# Nanobody substitutions against a BLUF domain-containing protein

The target was a BLUF domain-containing protein from Caulobacteraceae.

Target sequence: MLYRVVFVSEMIGGANNTTQSLAEILGASERNNRRDEIGSAMLFHEGEAAQVIEGARADLDRLMSRLWKDPRHHNIRVLDDRPVMQRRMREPARLCALSDRQAADILRGRRLSDLSSAGLEKLLSCEHVRMAA

Starting nanobody, numbered sequentially rather than by an antibody scheme: QVQLVETGGGLVQPGGSLRLSCTASGFLSKFFLMNWVRQAPGKGLEWLSSIMLVDDTITYADSVKGRFTISRDNAKNTLYLQMNSLQPDDTAVYFCARGPTRDPGNGGTYWGQGTQVTVSS

Predicted starting complex, target first:
């Protein structure tokens, strides 16, 4: 049975170190998720990370347990964890991005953790995120 | 889809006790934070207690420490709030909530319908 988890966390190291930490996280996620057939997408904004992960229960539980112990992730908050009928997250580690205009328009001063799980899923599907928007 | 149902509310005299239950339908991940929150008449939401299901880490608001106890039964997918030494100012609708609670009403928090607790002579 396929599950989808939506969660937010705080990234340790602040804005000055975020690019290097993000590259390390994405590289590790790519290898591990490809091995475990986990689909995932990530969005970073103002010190927070939002993620959607999708896969088999045992594989997602192992991934979440690793993240729970990872010193680079702080204050992990799971917004949703449910069974799903069809896979939407087909890439092992997709990075989504918001332009400054998209962030202002969509977030309106809110943090990623202030959005609903449905809102975050929509952003992280990348159907509504464009580089040139 | 998860549904949260609170039961166990009612009328109780000052100094009395009640045990509230919150039963989750469907899958309840061990990675959820579960909460009790209340809303007194004409007031905003007040967070009372949380439990992190993965490790049973429990926190309480100062206003209820020593009187209220959160607990859970995984086999029954049920969260409990034991309330002792109830006073009239504990009168409120009590909600079970799944998700982050430091900012109640934020995205990703799912609420039950609530159960009324009335403390009156």
């Amino acid at each position: 049975m396929l599950y989808r988890v939506v969660f937010v966390s705080e990234m340790i190291g602040g804005a000055n170190n975020t690019t290097q930490s993000l590259a390390e996280i994405l590289g590790a996620s790519e290898r591990n998720n490809r091995r475990d057939e986990i689909g995932s997408a990530m969005l970073f904004h103002e010190g927070e990370a939002a993620q959607v992960i999708e896969g088999a229960r045992a594989d997602l539980d192992r991934l979440m347990s690793r993240l729970w112990k990872d010193p680079r992730h702080h204050n992990i908050r799971v917004l949703d964890d449910r069974p799903v009928m069809q896979r939407r997250m087909r890439e092992p580690a997709r990075l989504c991005a918001l332009s400054d205009r998209q962030a202002a328009d969509i977030l309106r001063g809110r943090r990623l953790s202030d959005l609903s799980s449905a809102g975050l899923e929509k952003l992280l599907s990348c159907e509504h995120v464009r580089m040139a928007a | 889809q998860v549904q949260l149902v609170e039961t166990g509310g009612g009328l109780v005299q000052p100094g009395g006790s009640l045990r509230l239950s919150c039963t989750a339908s469907g899958f309840l991940s061990k990675f959820f934070l579960m909460n009790w929150v209340r809303q007194a008449p004409g007031k905003g939401l007040e967070w009372l207690s949380s439990i992190m299901l993965v490790d049973d880490t429990i926190t309480y608001a100062d206003s209820v420490k020593g009187r209220f106890t959160i607990s859970r039964d995984n086999a029954k997918n049920t969260l409990y709030l034991q309330m002792n030494s109830l006073q009239p100012d504990d009168t409120a609708v009590y909600f079970c909530a799944r998700g982050p609670t430091r900012d109640p009403g934020n995205g990703g928090t799912y609420w039950g319908q609530g159960t009324q607790v009335t403390v009156s002579s």

All structures and binding effects here were predicted, not measured, and may be mistaken.

## 1. F31M

The CDR1 substitution F31M came out behind the starting design in the prediction. F31 had rested against target residues D61, M64, W68 and V78, whereas the methionine design could not be placed reliably. Methionine is hydrophobic too, but its flexible chain may have been a poor replacement for a broad, rigid ring.

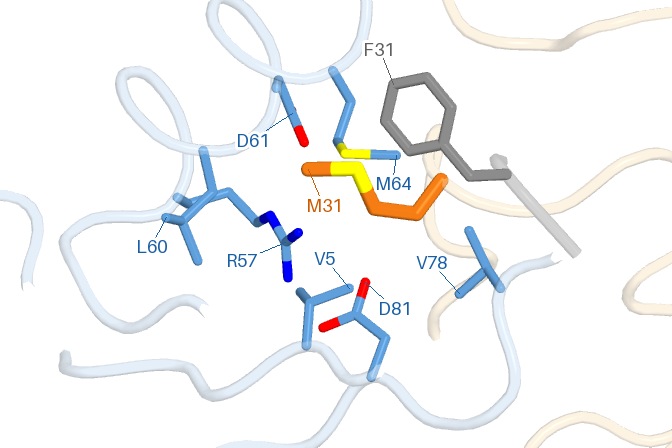
F31M, with the old side chain in gray, the new one in orange and target residues including D61, M64 and V78 in blue. Each close-up shows one of several predicted models, with close polar atoms joined by dashes; the text counts only contacts that most of the models share.

## 2. F27Y

With F27Y, also in CDR1, the design came out about level with the parent, which was retained. Phenylalanine had touched the target's Y3, R57 and D81; tyrosine kept R57 and D81 but lost Y3. Its added hydroxyl formed no hydrogen bond to the target and brought no evident benefit.

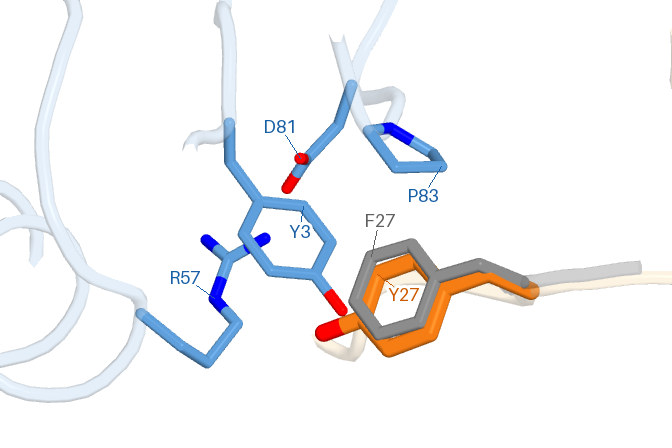
F27Y beside target residues Y3, R57, D81 and P83.

## 3. F31Y and G107F

Pairing F31Y in CDR1 with G107F in CDR3 put the design ahead in the prediction, and it became the parent. Y31 preserved the ring's packing and added a hydrogen bond to target D61. G107 had grazed target L79 and D114 through S116, while F107 made no lasting contact, and binder F27 lost target R57. The hydrogen bond was a plausible source of the gain, but neither substitution was tested alone.

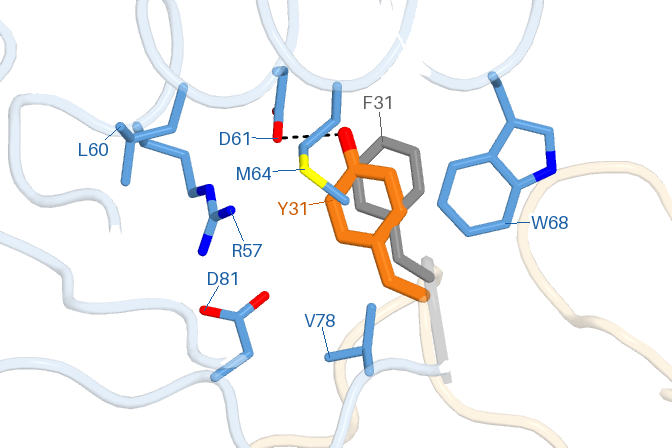
F31Y among target residues including D61, M64, W68 and V78.

## 4. F27I and T101P

F27I in CDR1 and T101P in CDR3 together came out far behind. In the parent, F27 lay against target Y3 and D81, and T101 against target R77; the new design had no dependable placement. Losing the flat ring or constraining the CDR3 backbone with proline could each have been responsible.

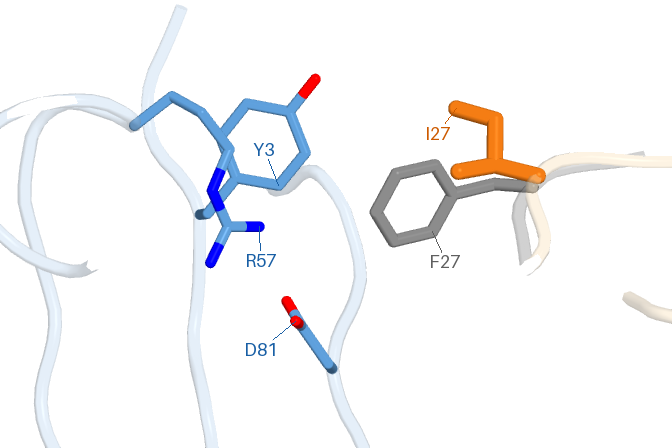
F27I laid onto the parent's pose, near target Y3, R57 and D81.

## 5. L53G

L53G, in CDR2, left the design far behind in the prediction. Leucine had made no steady contact with the target, yet without it no convincing complex emerged. The contacts did not explain this, though glycine may have loosened the loop that held binder M52 and V54 against target W68.

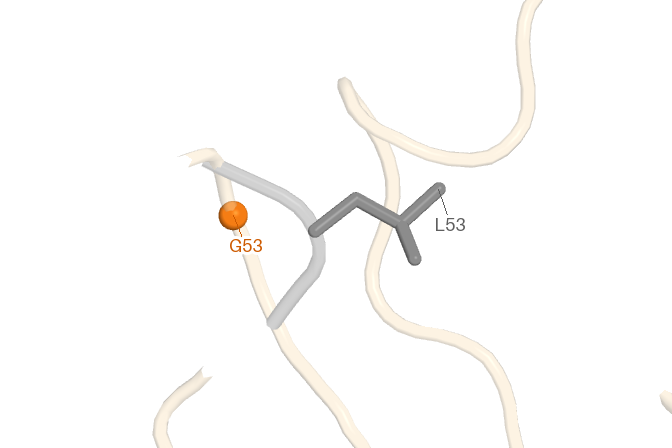
L53G laid onto the parent's pose, with no target residue close enough to draw.

## 6. S29K and M52I

The design carrying S29K in CDR1 and M52I in CDR2 finished far behind the parent. S29 had hydrogen-bonded to target D81, and M52 had leaned on target W68; afterwards, the nanobody's position was uncertain. Lysine might seem suited to an aspartate, but it may have been too long for serine's place. Alternatively, branched isoleucine may have fitted the tryptophan poorly.

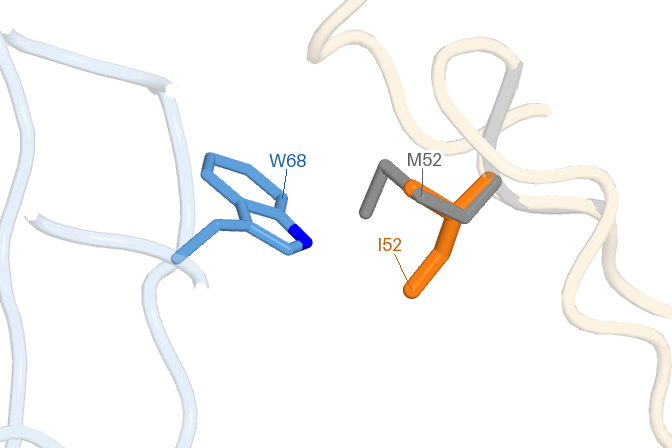
M52I overlaid on the parent's pose beside target W68.

## 7. L28I and F32Q

Combining L28I and F32Q in CDR1 put the design far behind in the prediction. L28 had no regular target partner, but F32 had covered the target's strand residues V78, D80 and D81. No reliable arrangement was found for the variant. Exchanging that ring for a polar amide seemed the likelier cause, although an effect of L28I on loop shape could not be excluded.

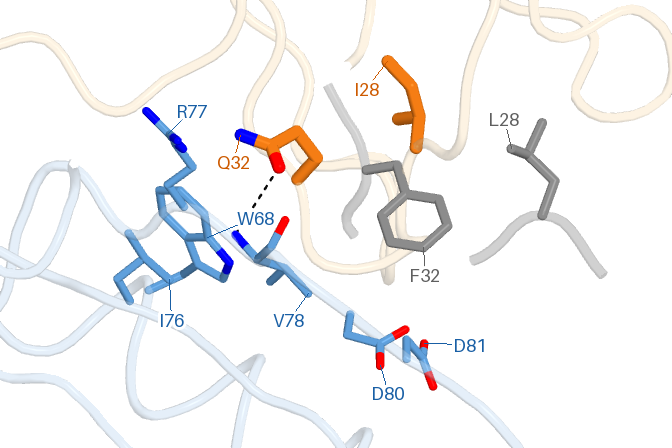
F32Q and L28I, with target residues including V78, D80 and D81.

## 8. D55W and P100D

With D55W in CDR2 and P100D in CDR3, the design came out behind. D55 had only brushed target W68, and tryptophan packed against both M64 and W68. However, D100 lost proline's contact with target L79, binder Y31 and V54 lost W68, and binder R98 lost its hydrogen bond to the L79 backbone. The large new ring may have gained its contacts at its neighbours' expense, while aspartate probably suited the leucine poorly.

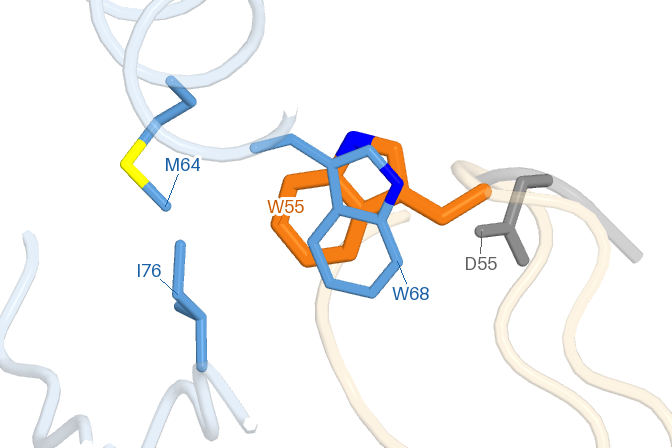
D55W near target M64, W68 and I76.

## 9. G108N

The CDR3 substitution G108N came out ahead in the prediction and was carried forward. Glycine had made no consistent contact, whereas asparagine packed against target L79 and S116 and hydrogen-bonded to the backbone of L115 and S117. Binder F107 also reached S116. Binder R98 gave up its hydrogen bond to the target's L79 backbone and its salt bridge with D80, which suggested that a short amide paired with exposed backbone was worth more here.

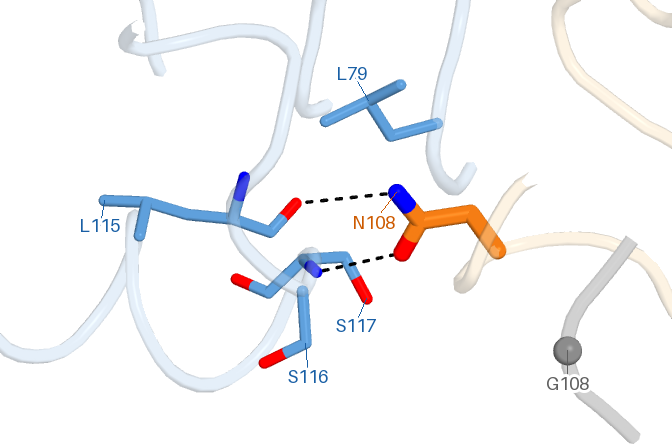
G108N by target L79, L115, S116 and S117, with the old binder laid onto the new pose.

## 10. F32Q and F107P

F32Q in CDR1, this time with F107P in CDR3, fell behind the parent. The nanobody adopted a different pose, in which Q32 merely skimmed target W68 instead of covering V78, D80 and D81, and P107 lost the contact with target S116. Both designs containing F32Q had now trailed their parents, which cast suspicion on it without isolating it.

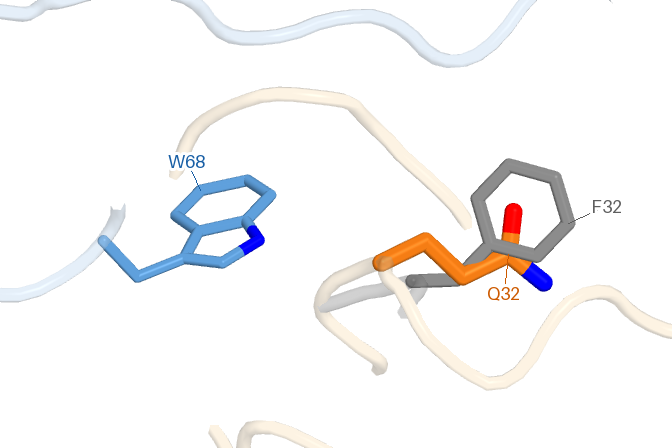
F32Q near target W68, with the old binder laid onto the new pose.

## 11. Y31N

The prediction placed Y31N, in CDR1, far behind. Tyrosine had hydrogen-bonded to target D61 while packing against D61, M64 and V78, and the asparagine design could not be positioned with confidence. Asparagine can also donate hydrogen bonds, so the missing ingredients were probably the ring's reach and nonpolar surface.

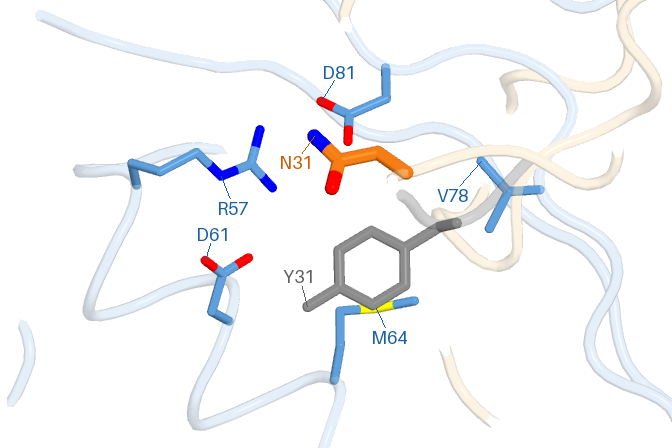
Y31N overlaid on the parent's pose, near target D61, M64 and V78.

## 12. Y31R and V54L

Together, Y31R in CDR1 and V54L in CDR2 came out far behind. The parent had Y31 against target D61, M64 and V78, and V54 against target W68; the variant gave no trustworthy complex. Arginine could in principle pair with D61, but its charge may have been unwelcome beside the hydrophobic residues. The larger leucine may also have crowded W68.

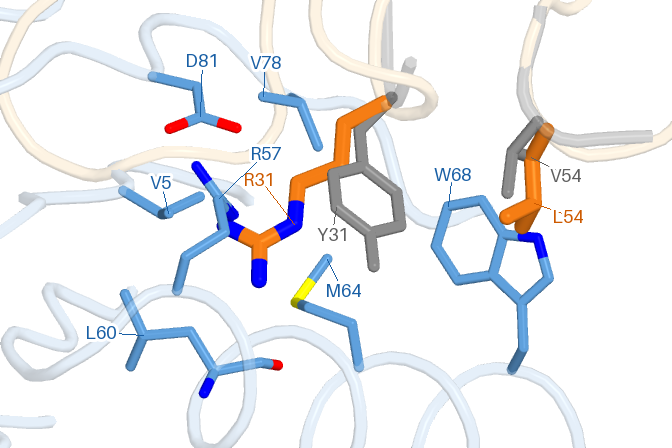
Y31R and V54L laid onto the parent's pose, with target residues including R57, M64, W68 and V78.

## 13. S29D and Y31T

The CDR1 pair S29D and Y31T ended far behind in the prediction. Serine and tyrosine had hydrogen-bonded to target D81 and D61, respectively, and with both replaced the binding mode was unresolved. Aspartate would have brought a negative charge near D81, and threonine was probably too short to fill the ring's space. Either might have been enough.

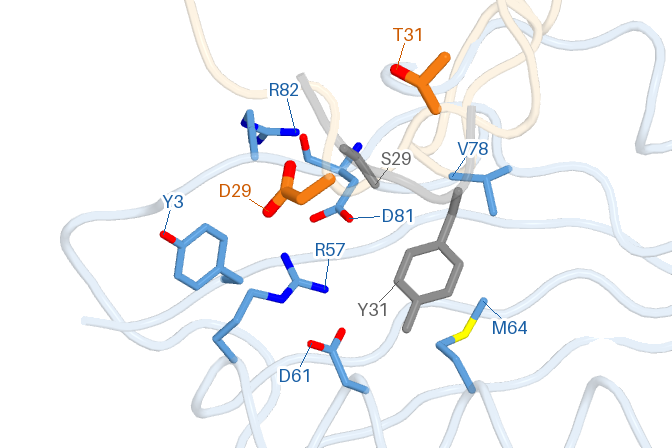
S29D and Y31T overlaid on the parent's pose, near target D61, M64, V78 and D81.

## 14. Y31W

Y31W, in CDR1, moved the design ahead in the prediction, making it the parent. Tryptophan kept a hydrogen bond to target D61 and the packing against D61, M64 and V78, and extended to S65 and W68. Binder K30 also gained contact with D61. The indole offered an NH donor on a larger ring system, which apparently covered this face of the target's helix more fully.

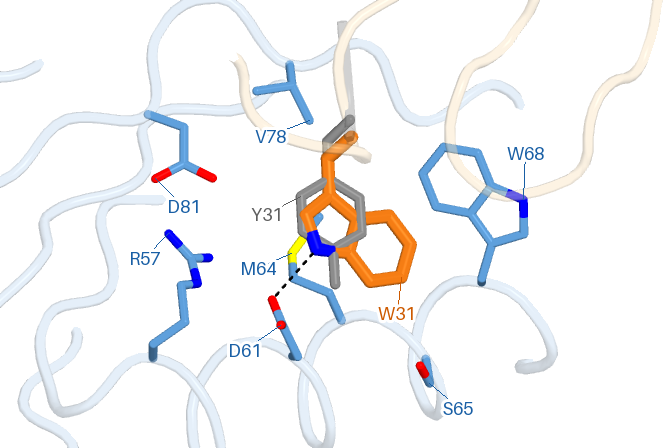
Y31W among target residues including D61, M64, S65, W68 and V78.

## 15. S29P

With S29P in CDR1, the design came out far behind. Serine had sat against target D81 and hydrogen-bonded to it, while the proline design had no well-defined placement. Proline lacks both the hydroxyl and a backbone NH, and its ring may also have distorted the loop carrying binder W31 and F32.

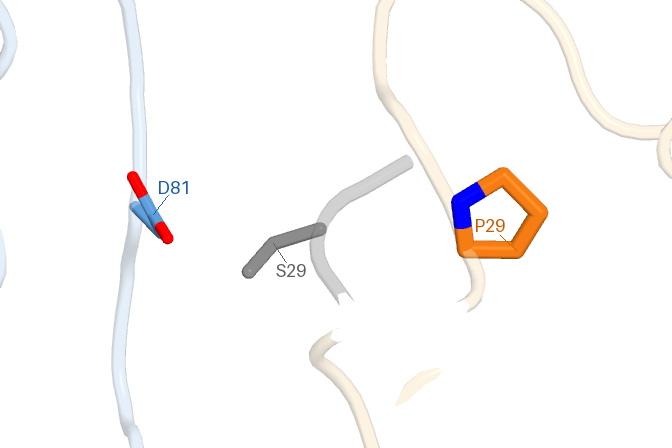
S29P laid onto the parent's pose beside target D81.

## 16. N108Y

N108Y, in CDR3, dropped the design far behind in the prediction. Tyrosine held no steady contact, losing asparagine's packing against target L79 and S116 and its bonds to the L115 and S117 backbone. Binder R98 regained its salt bridge with target D80, evidently without compensating. A bulky ring seemed unable to fit where the compact amide had.

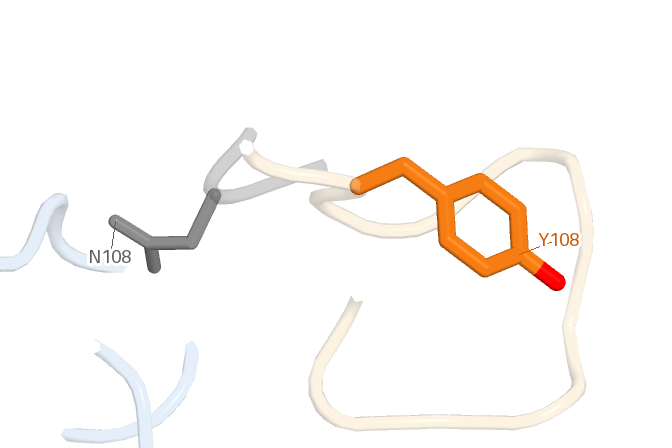
N108Y with the old binder laid onto the new pose and no target residue near enough to draw.

## 17. D55L and N108T

The design with D55L in CDR2 and N108T in CDR3 came out far behind the parent. L55 packed against target W68, which aspartate had only grazed, but T108 scarcely reached target L79, L115 and S116 and lacked asparagine's backbone hydrogen bonds. Binder F27, V54 and T101 also lost target R57, W68 and R77, respectively. Threonine's shorter reach was a reasonable explanation, though D55L may have contributed.

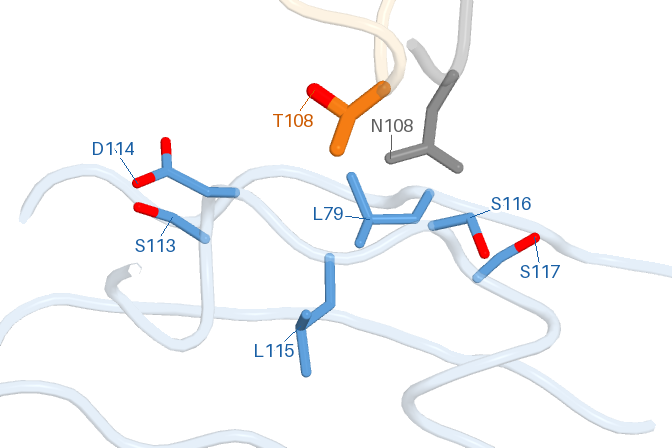
N108T near target residues including L79, L115, S116 and S117.

## 18. F32E

F32E, in CDR1, landed far behind in the prediction. Glutamate kept phenylalanine's contact with target V78 but lost D80 and D81, and binder T101 lost target R77. The substitution removed a ring and put a negative charge near those aspartates, so reduced packing and repulsion probably both mattered.

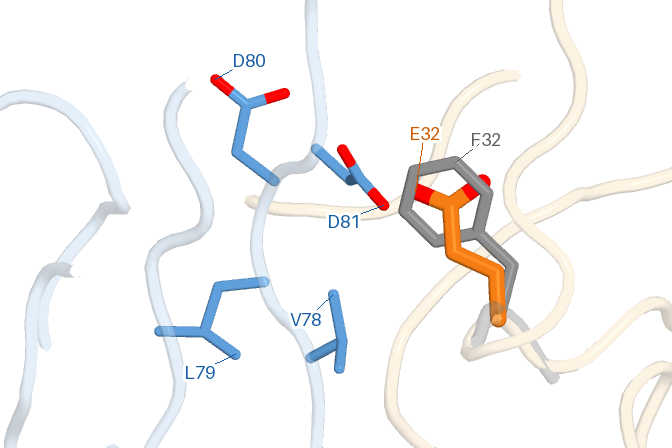
F32E beside target V78, L79, D80 and D81.

## The best design and what the predictions favor

Design 14 was the best overall. Carrying F31W, G107F and G108N relative to the start, it came out far ahead of that design in the prediction, and its interface was modelled with moderate confidence.

Final sequence: QVQLVETGGGLVQPGGSLRLSCTASGFLSKWFLMNWVRQAPGKGLEWLSSIMLVDDTITYADSVKGRFTISRDNAKNTLYLQMNSLQPDDTAVYFCARGPTRDPGNFNTYWGQGTQVTVSS

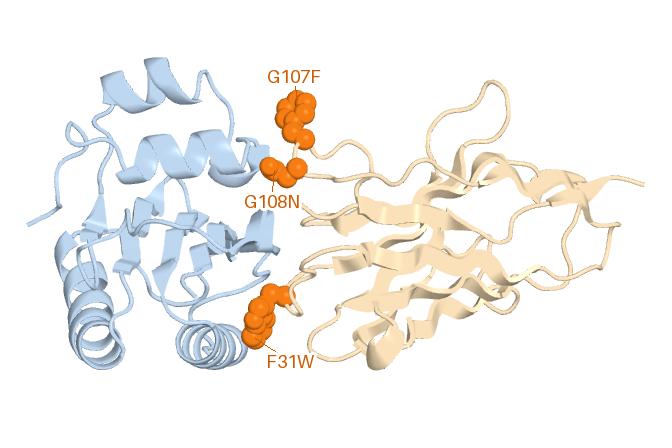
The final complex, with the target in pale blue, the binder in pale orange and the side chains changed from the start as orange spheres.

Against this target, the predictions favor an aromatic CDR1. Binder position 31 does best with a large ring that can also donate a hydrogen bond, as tryptophan does to target D61 while covering M64, S65, W68 and V78. Phenylalanine is favored at binder position 32, over target V78, D80 and D81, and a small serine at 29, bonded to D81. Position 27 accepts phenylalanine or tyrosine.

In CDR3, the predictions favor asparagine at 108, whose amide reaches the backbone of target L115 and S117. Binder F107 had no steady contact in the final model, and its own value is unresolved. Supporting contacts come from binder K30 in a salt bridge with target D61, binder M52 and V54 on target W68, and binder P100 and T101 around target R77.

The predictions disfavor nonaromatic residues at binder position 31, an acid at 32, proline at 29, tyrosine at 108 and glycine at 53, even though L53 made no steady target contact. Charges at 29, glutamine at 32 and threonine at 108 also look best avoided, with less certainty because each was tried only alongside another substitution.